# A minibinder at an acidic site on biphenyl 2,3-dioxygenase

A tyrosine, set in a loop between an aspartate and a glutamate, marked this site on biphenyl 2,3-dioxygenase from Chloroflexota. Neighboring loops supplied further carboxylates and a pair of histidines. Facing them was a helical minibinder of 80 residues.

Target sequence: MTEFVKVARVADIPPGERKFHDFDYETVMILNVDGEFYCIADLCSHDDGPLEDGPLDGYSIACPRHGACFDIRTGVVLALPATAPIPTYEIKVEDGDIYIENLDA

Starting binder: SYDEKRRNRFERVLEKLKEDRKKRPGDPKFWLKLLEILLKIKNIINNPDNSEKEKEFFRELYEEFKKLAEEAKKDVEAAQ

Modelled complex:
């Protein structure tokens, strides 16, 4: 059974914005794309560093260091030099609150 | 910088794993997480796109994680 944790209010992440949440062993990024929310590891699989402020074009997020790209919906690689997908996580919105999988459970 | 943030994340995870292992010695998830991290560090060390300064930092960090992984493995074996 997947446990969820509240991480933000919808109002805290306007469309086009992102917010980070630190779990014990991972950091995740929550993205609002036109009112739809996505959750991915804040991770470039090429160098295991953060994606952080990497530009988002549609559903493609780019790593600012070497230009690897990932699909935020699935984590699949869209551009080299990354060759492995990044994790994505379940997210749900209830009553103006955003919940994601609790990775510390 | 991105390099500094990556270093800080690995350092924070190391300290958190040390703490959590003390609370629940023998929980195999700590040993498995440490093995995952050792692979990530090895990929950083072997990645030609990283500077030699970054590789040297991670070689030292690799040894710290390796020591903790050996301790965590012993805890799992003792609990069986």
């Amino acid at each position: 059974m997947t446990e969820f944790v509240k991480v933000a209010r919808v109002a805290d992440i306007p469309p086009g914005e992102r917010k980070f949440h630190d779990f014990d062993y991972e950091t995740v990024m929550i993205l609002n794309v036109d009112g739809e929310f996505y959750c991915i590891a804040d991770l470039c699989s090429h160098d295991d560093g953060p994606l952080e402020d990497g530009p988002l074009d549609g559903y493609s997020i780019a790593c600012p260091r070497h230009g690897a790209c990932f699909d935020i919906r699935t984590g699949v690689v869209l551009a080299l030099p990354a060759t492995a997908p990044i994790p994505t996580y379940e997210i749900k919105v209830e009553d103006g609150d955003i919940y994601i999988e609790n990775l510390d459970a | 910088s991105y390099d500094e943030k990556r270093r800080n994340r690995f350092e924070r995870v190391l300290e958190k794993l040390k703490e959590d292992r003390k609370k629940r010695p023998g929980d195999p998830k700590f040993w498995l997480k440490l093995l995952e991290i050792l692979l990530k560090i090895k990929n950083i060390i072997n990645n030609p796109d990283n500077s030699e300064k970054e590789k040297e930092f991670f070689r030292e960090l690799y040894e710290e994680f390796k020591k903790l992984a050996e301790e965590a493995k012993k805890d799992v074996e003792a609990a069986q």

The tyrosine, target Y25, lay against V13, K16 and L17 of the binder's first helix and K33 of its second. All structures and effects on binding came from computational prediction, and none was measured. Each trial altered the working design, the best variant up to that point, and was judged against it.

## 1. N47Y

Binder N47, in the loop after helix 2, formed hydrogen bonds with the backbone and side chain of target H46. As a variant of the starting design, N47Y was predicted to be a weaker binder and was dropped. The tyrosine kept a hydrogen bond to H46 and lay against target H46 and H66, but the backbone bond disappeared, as did binder D49's hold on H46. The larger ring probably disturbed a compact polar network.

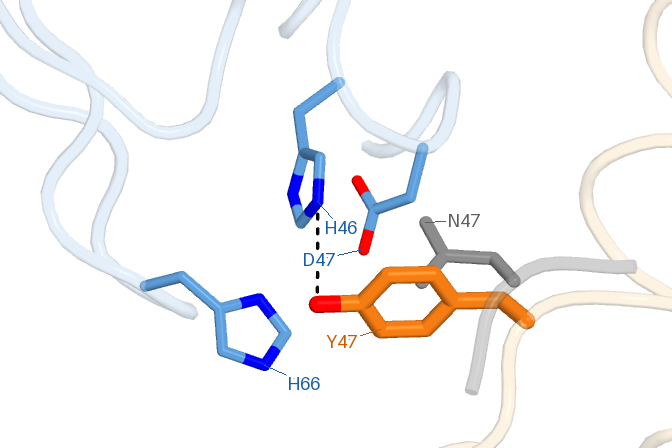
N47Y beside target H46, D47 and H66, with the old side chain gray, the new one orange and target residues blue. In every panel, a dashed line is a polar contact in that particular model; the description keeps to bonds found in a majority of the models.

## 2. L17F

Binder L17, in helix 1, rested against target Y25. Scoring L17F suggested poorer binding, so leucine stayed. Phenylalanine met the same tyrosine, and the contacts did not explain the decline. Its rigid ring may have fitted less comfortably.

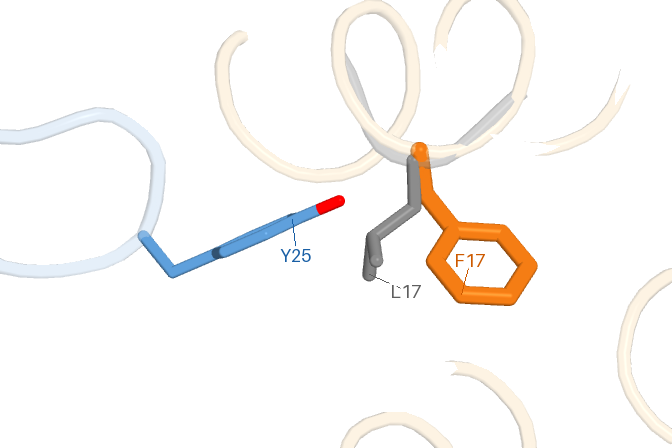
L17F beside target Y25.

## 3. K40R

Binder K40, in helix 2, lay against target D48. K40R was expected to raise affinity and entered the working design. Arginine preserved the packing and added a salt bridge to D48, while binder K5 gained contact with target P50. The longer side chain and broad guanidinium group probably engaged the carboxylate more readily than lysine's amine.

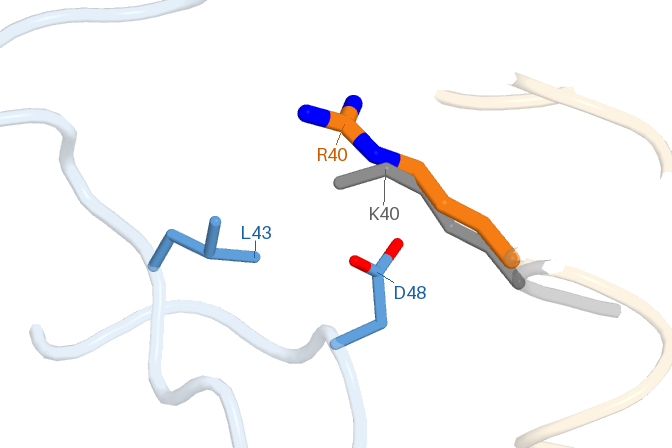
K40R with target L43 and D48.

## 4. R40M

The newly placed binder R40 met target D48 through both packing and charge. The R40M variant looked like a worse binder in the model, and arginine was retained. Methionine still touched D48 but could form no salt bridge, and a new hydrogen bond from binder N43 to D48 apparently did not compensate. The result suggested that arginine's advantage lay in ion pairing.

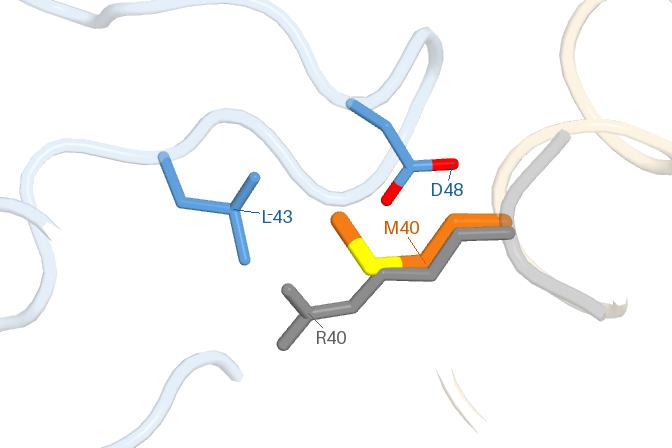
R40M with target L43 and D48.

## 5. R6M

Binder R6, in helix 1, hydrogen-bonded to the backbone of target D47 and lay across D48 and G49. Predicted affinity after R6M was greatly reduced, and the mutation was discarded. Methionine kept only the G49 contact, and binder R12 lost its salt bridge to target D22. Removing both a hydrogen-bond donor and a positive charge beside an acidic loop was the likely cause.

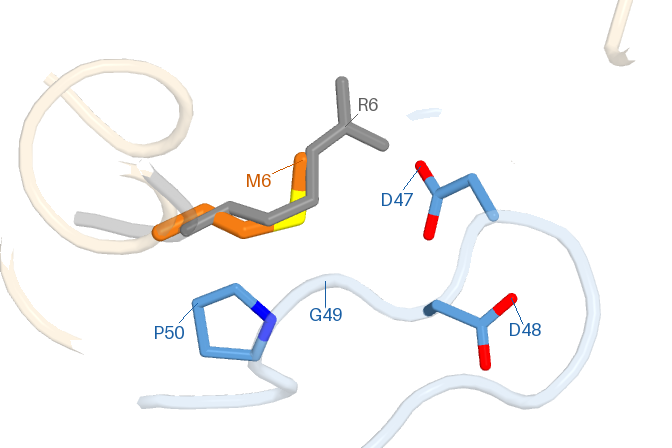
R6M beside target D47, D48, G49 and P50.

## 6. R12E

Binder R12, also in helix 1, formed a salt bridge with target D22. As a variant of the working design, R12E was modelled as a far weaker binder and was set aside. Glutamate found no lasting partner, and binder K5, R6 and R9 lost some packing, although R9 gained hydrogen bonds. Reversing the charge probably turned attraction to this acidic surface into repulsion.

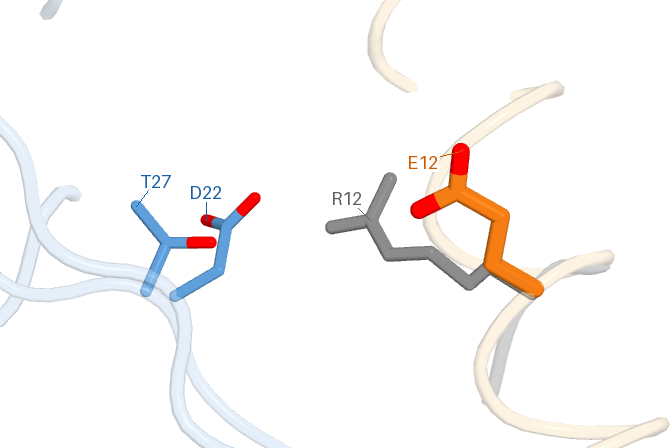
R12E with target D22 and T27.

## 7. K33N

Binder K33, in helix 2, leaned on target Y25 and formed a salt bridge with E26. Scoring K33N suggested poorer binding, and lysine remained. Asparagine still reached Y25 but lost the bridge, while binder K16 gained one to target D24. The lost positive charge may have contributed, though these contacts alone could not show that the bridge was required.

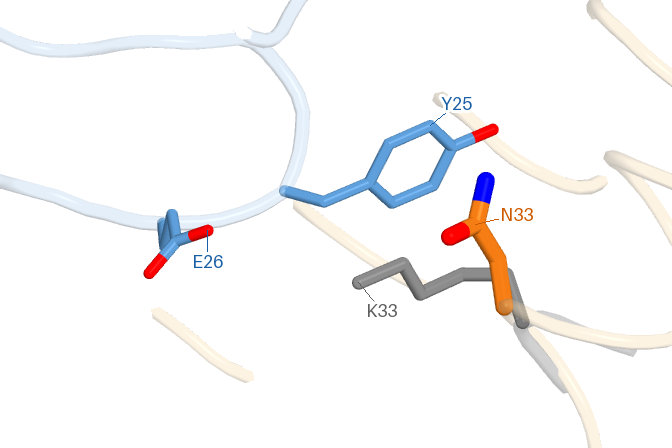
K33N beside target Y25 and E26.

## 8. F10N/K33M

Binder F10, in helix 1, grazed target D48, while K33 engaged target Y25 and E26. The F10N/K33M variant looked like a far worse binder in the prediction, and neither mutation was kept. N10 made no persistent contact, and M33 retained Y25 without the salt bridge. The pairing of binder R12 with target D22 also broke. Losing phenylalanine may have loosened the binder's own packing, but the two effects could not be separated.

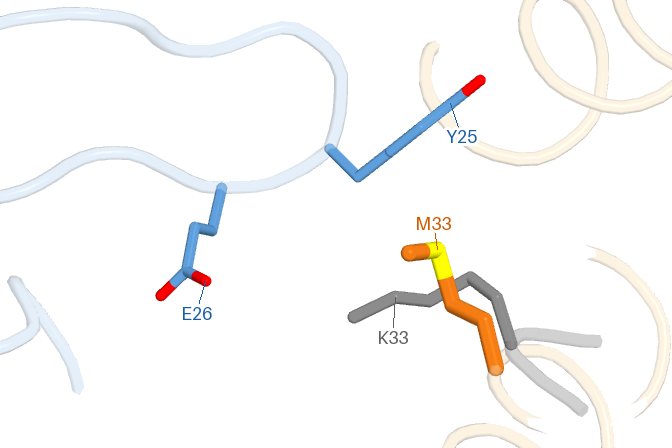
K33M beside target Y25 and E26.

## 9. F30I

Binder F30, in helix 2, made only glancing contact with target Y25. F30I was expected to raise affinity and joined K40R in the working design. Isoleucine touched Y25 just as lightly, so the contacts offered no explanation. A better fit between the binder's helices was one possibility.

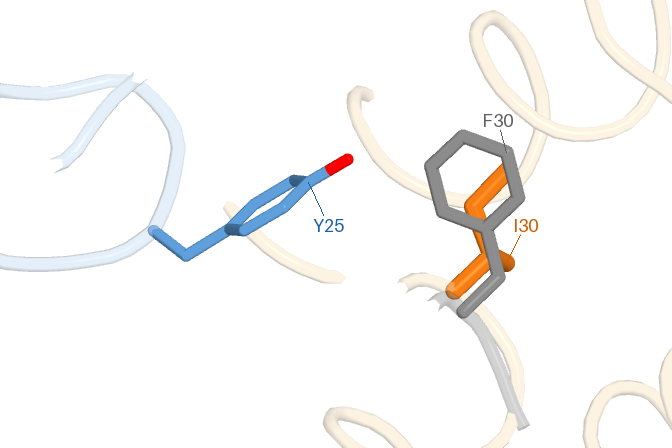
F30I near target Y25.

## 10. K33G/E36D

In helix 2, binder K33 met target Y25 and E26, while binder E36 sat near the like charge of E26. Computed affinity after K33G/E36D was reduced, and the pair was dropped. Neither new residue held a contact with the target. Any relief of repulsion was probably outweighed by the lost interactions or by glycine's tendency to destabilize helices, although neither mutation was tested alone.

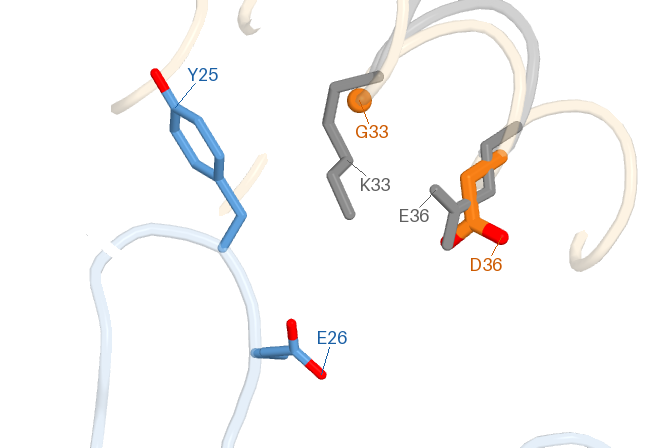
K33G/E36D with target Y25 and E26.

## 11. N50Y

Binder N50, in the loop after helix 2, brushed target D47. As a variant of the working design, N50Y was predicted to be a much weaker binder and was not retained. Tyrosine lay against D47 and hydrogen-bonded to its backbone, but binder R6 now sat near the positive charge of target R65. That repulsion, or strain in the binder's loop, may have cost more than the new contacts provided.

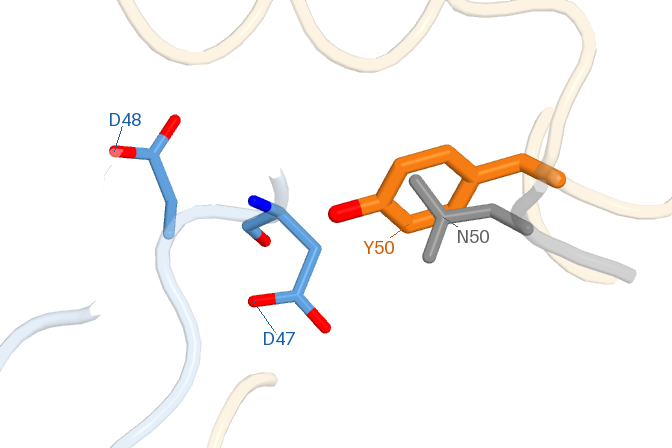
N50Y beside target D47 and D48.

## 12. Y2F/K33T

Binder Y2, at the start of helix 1, hydrogen-bonded to target D53 and nestled against E52, P64 and R65. Binder K33 still engaged target Y25 and E26. Scoring Y2F/K33T suggested essentially unchanged binding, and the working design stayed as it was. F2 lost the hydrogen bond and settled against target G49, P50 and R65, while T33 kept only Y25. Neither lost polar interaction seemed indispensable, although opposing effects could have cancelled.

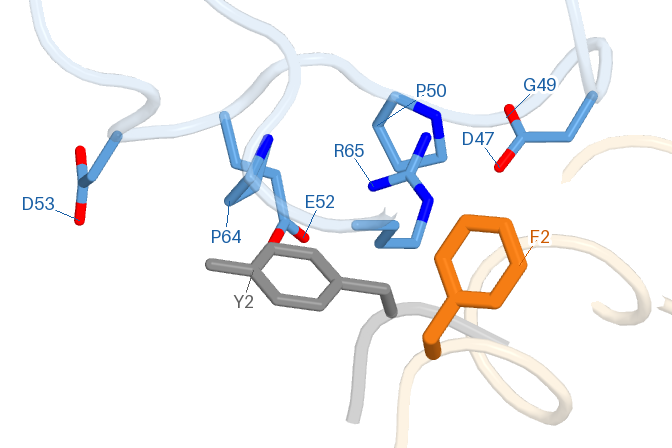
Y2F among target D47, G49, P50, E52, D53, P64 and R65.

## 13. L17S

Binder L17 provided a nonpolar surface in helix 1 for target Y25. L17S was expected to lower affinity, and leucine was again kept. Serine scarcely reached the ring, and a new salt bridge from binder K16 to target D24 apparently did not offset the loss. Together with L17F, this suggested a preference for a medium-sized aliphatic side chain.

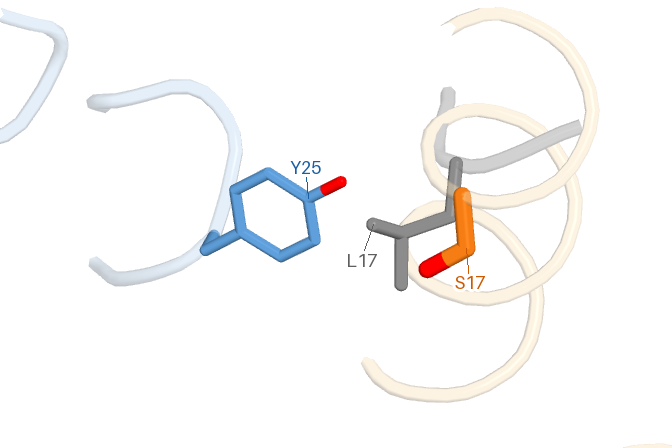
L17S beside target Y25.

## 14. D20N/I37F

Binder D20, in helix 1, hydrogen-bonded to target Y25 but lay near the negative charge of D24. Binder I37, in helix 2, had no regular target partner. The D20N/I37F variant looked like a better binder in the model and became the working design. N20 hydrogen-bonded to both D24 and Y25, F37 grazed Y25, and binder F10 settled against target D48. Exchanging a repelling carboxylate for an amide was a plausible benefit, but the added ring may also have helped.

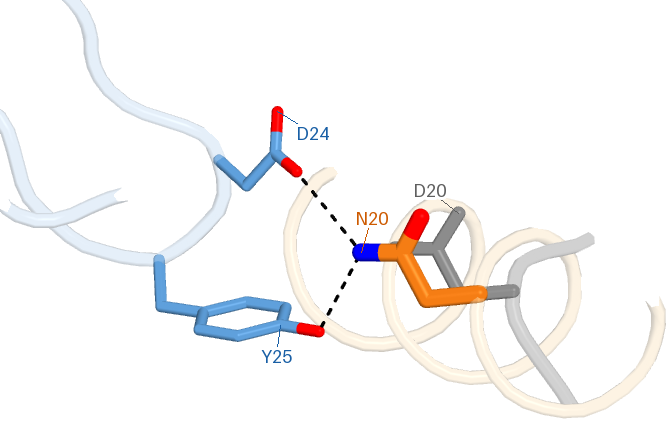
D20N with target D24 and Y25.

## 15. R40D/I44H

Binder R40 by now formed salt bridges with target E26 and D48, and I44, a turn further along helix 2, rested on D48. Predicted affinity after R40D/I44H was sharply reduced, and both mutations were discarded. H44 hydrogen-bonded to D48, but D40 placed a like charge beside it. The binder shifted, and its Y2 lost contact with target E52, D53 and P64. Charge reversal was a likely contributor, given the earlier trials at position 40, though histidine's share was unknown.

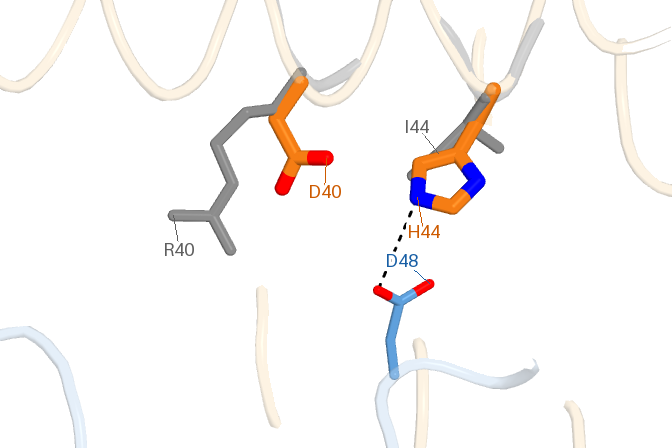
R40D/I44H near target D48, with the old binder laid onto the new pose.

## 16. R12K/L39E

Binder R12 at this stage hydrogen-bonded to the backbone of target F23 and D24, while binder L39, in helix 2, made no sustained target contact. As a variant of the working design, R12K/L39E was predicted to be about equally effective and was not adopted. Neither new residue engaged the target consistently, but binder K16 gained a salt bridge to D24. Set beside R12E, this suggested that charge mattered more at position 12 than any particular hydrogen bond.

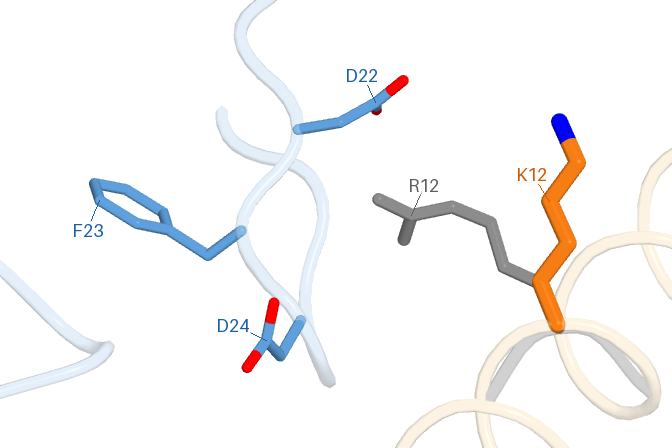
R12K with target D22, F23 and D24.

## The final design and the target's preferences

The best design was that of trial 14, carrying D20N/F30I/I37F/K40R. It was predicted to bind far better than the start, with a confidently modelled interface.

Final binder: SYDEKRRNRFERVLEKLKENRKKRPGDPKIWLKLLEFLLRIKNIINNPDNSEKEKEFFRELYEEFKKLAEEAKKDVEAAQ

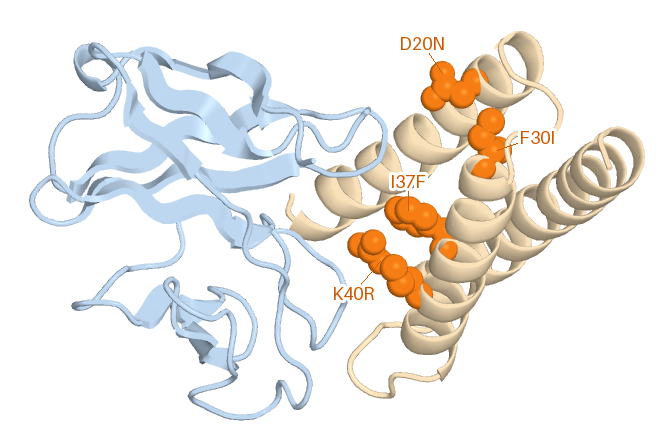
The final complex, with the target pale blue, the binder pale orange and side chains that differ from the start as orange spheres.

The predictions favored positive charge facing the target's acidic surface: arginine at binder positions 6 and 40, around target D47 and D48, and a basic residue at position 12. Binder K5 and R9 formed further salt bridges, to target E52 and D42 respectively, but were never varied.

Around target Y25, the favored binder combined V13 and K16, also unvaried, with leucine at 17, isoleucine at 30 and the jointly introduced N20 and F37. Lysine served at 33, with threonine tolerated alongside Y2F. Elsewhere, an aromatic ring at binder position 2 met target R65, I44 rested on target D48, and the small polar N47 and D49 held target H46.

The predictions disfavored acidic residues at binder positions 12 and 40 (the latter tested only with I44H), methionine at 6 or 40, phenylalanine or serine at 17, and tyrosine at loop positions 47 and 50, even where it made new contacts.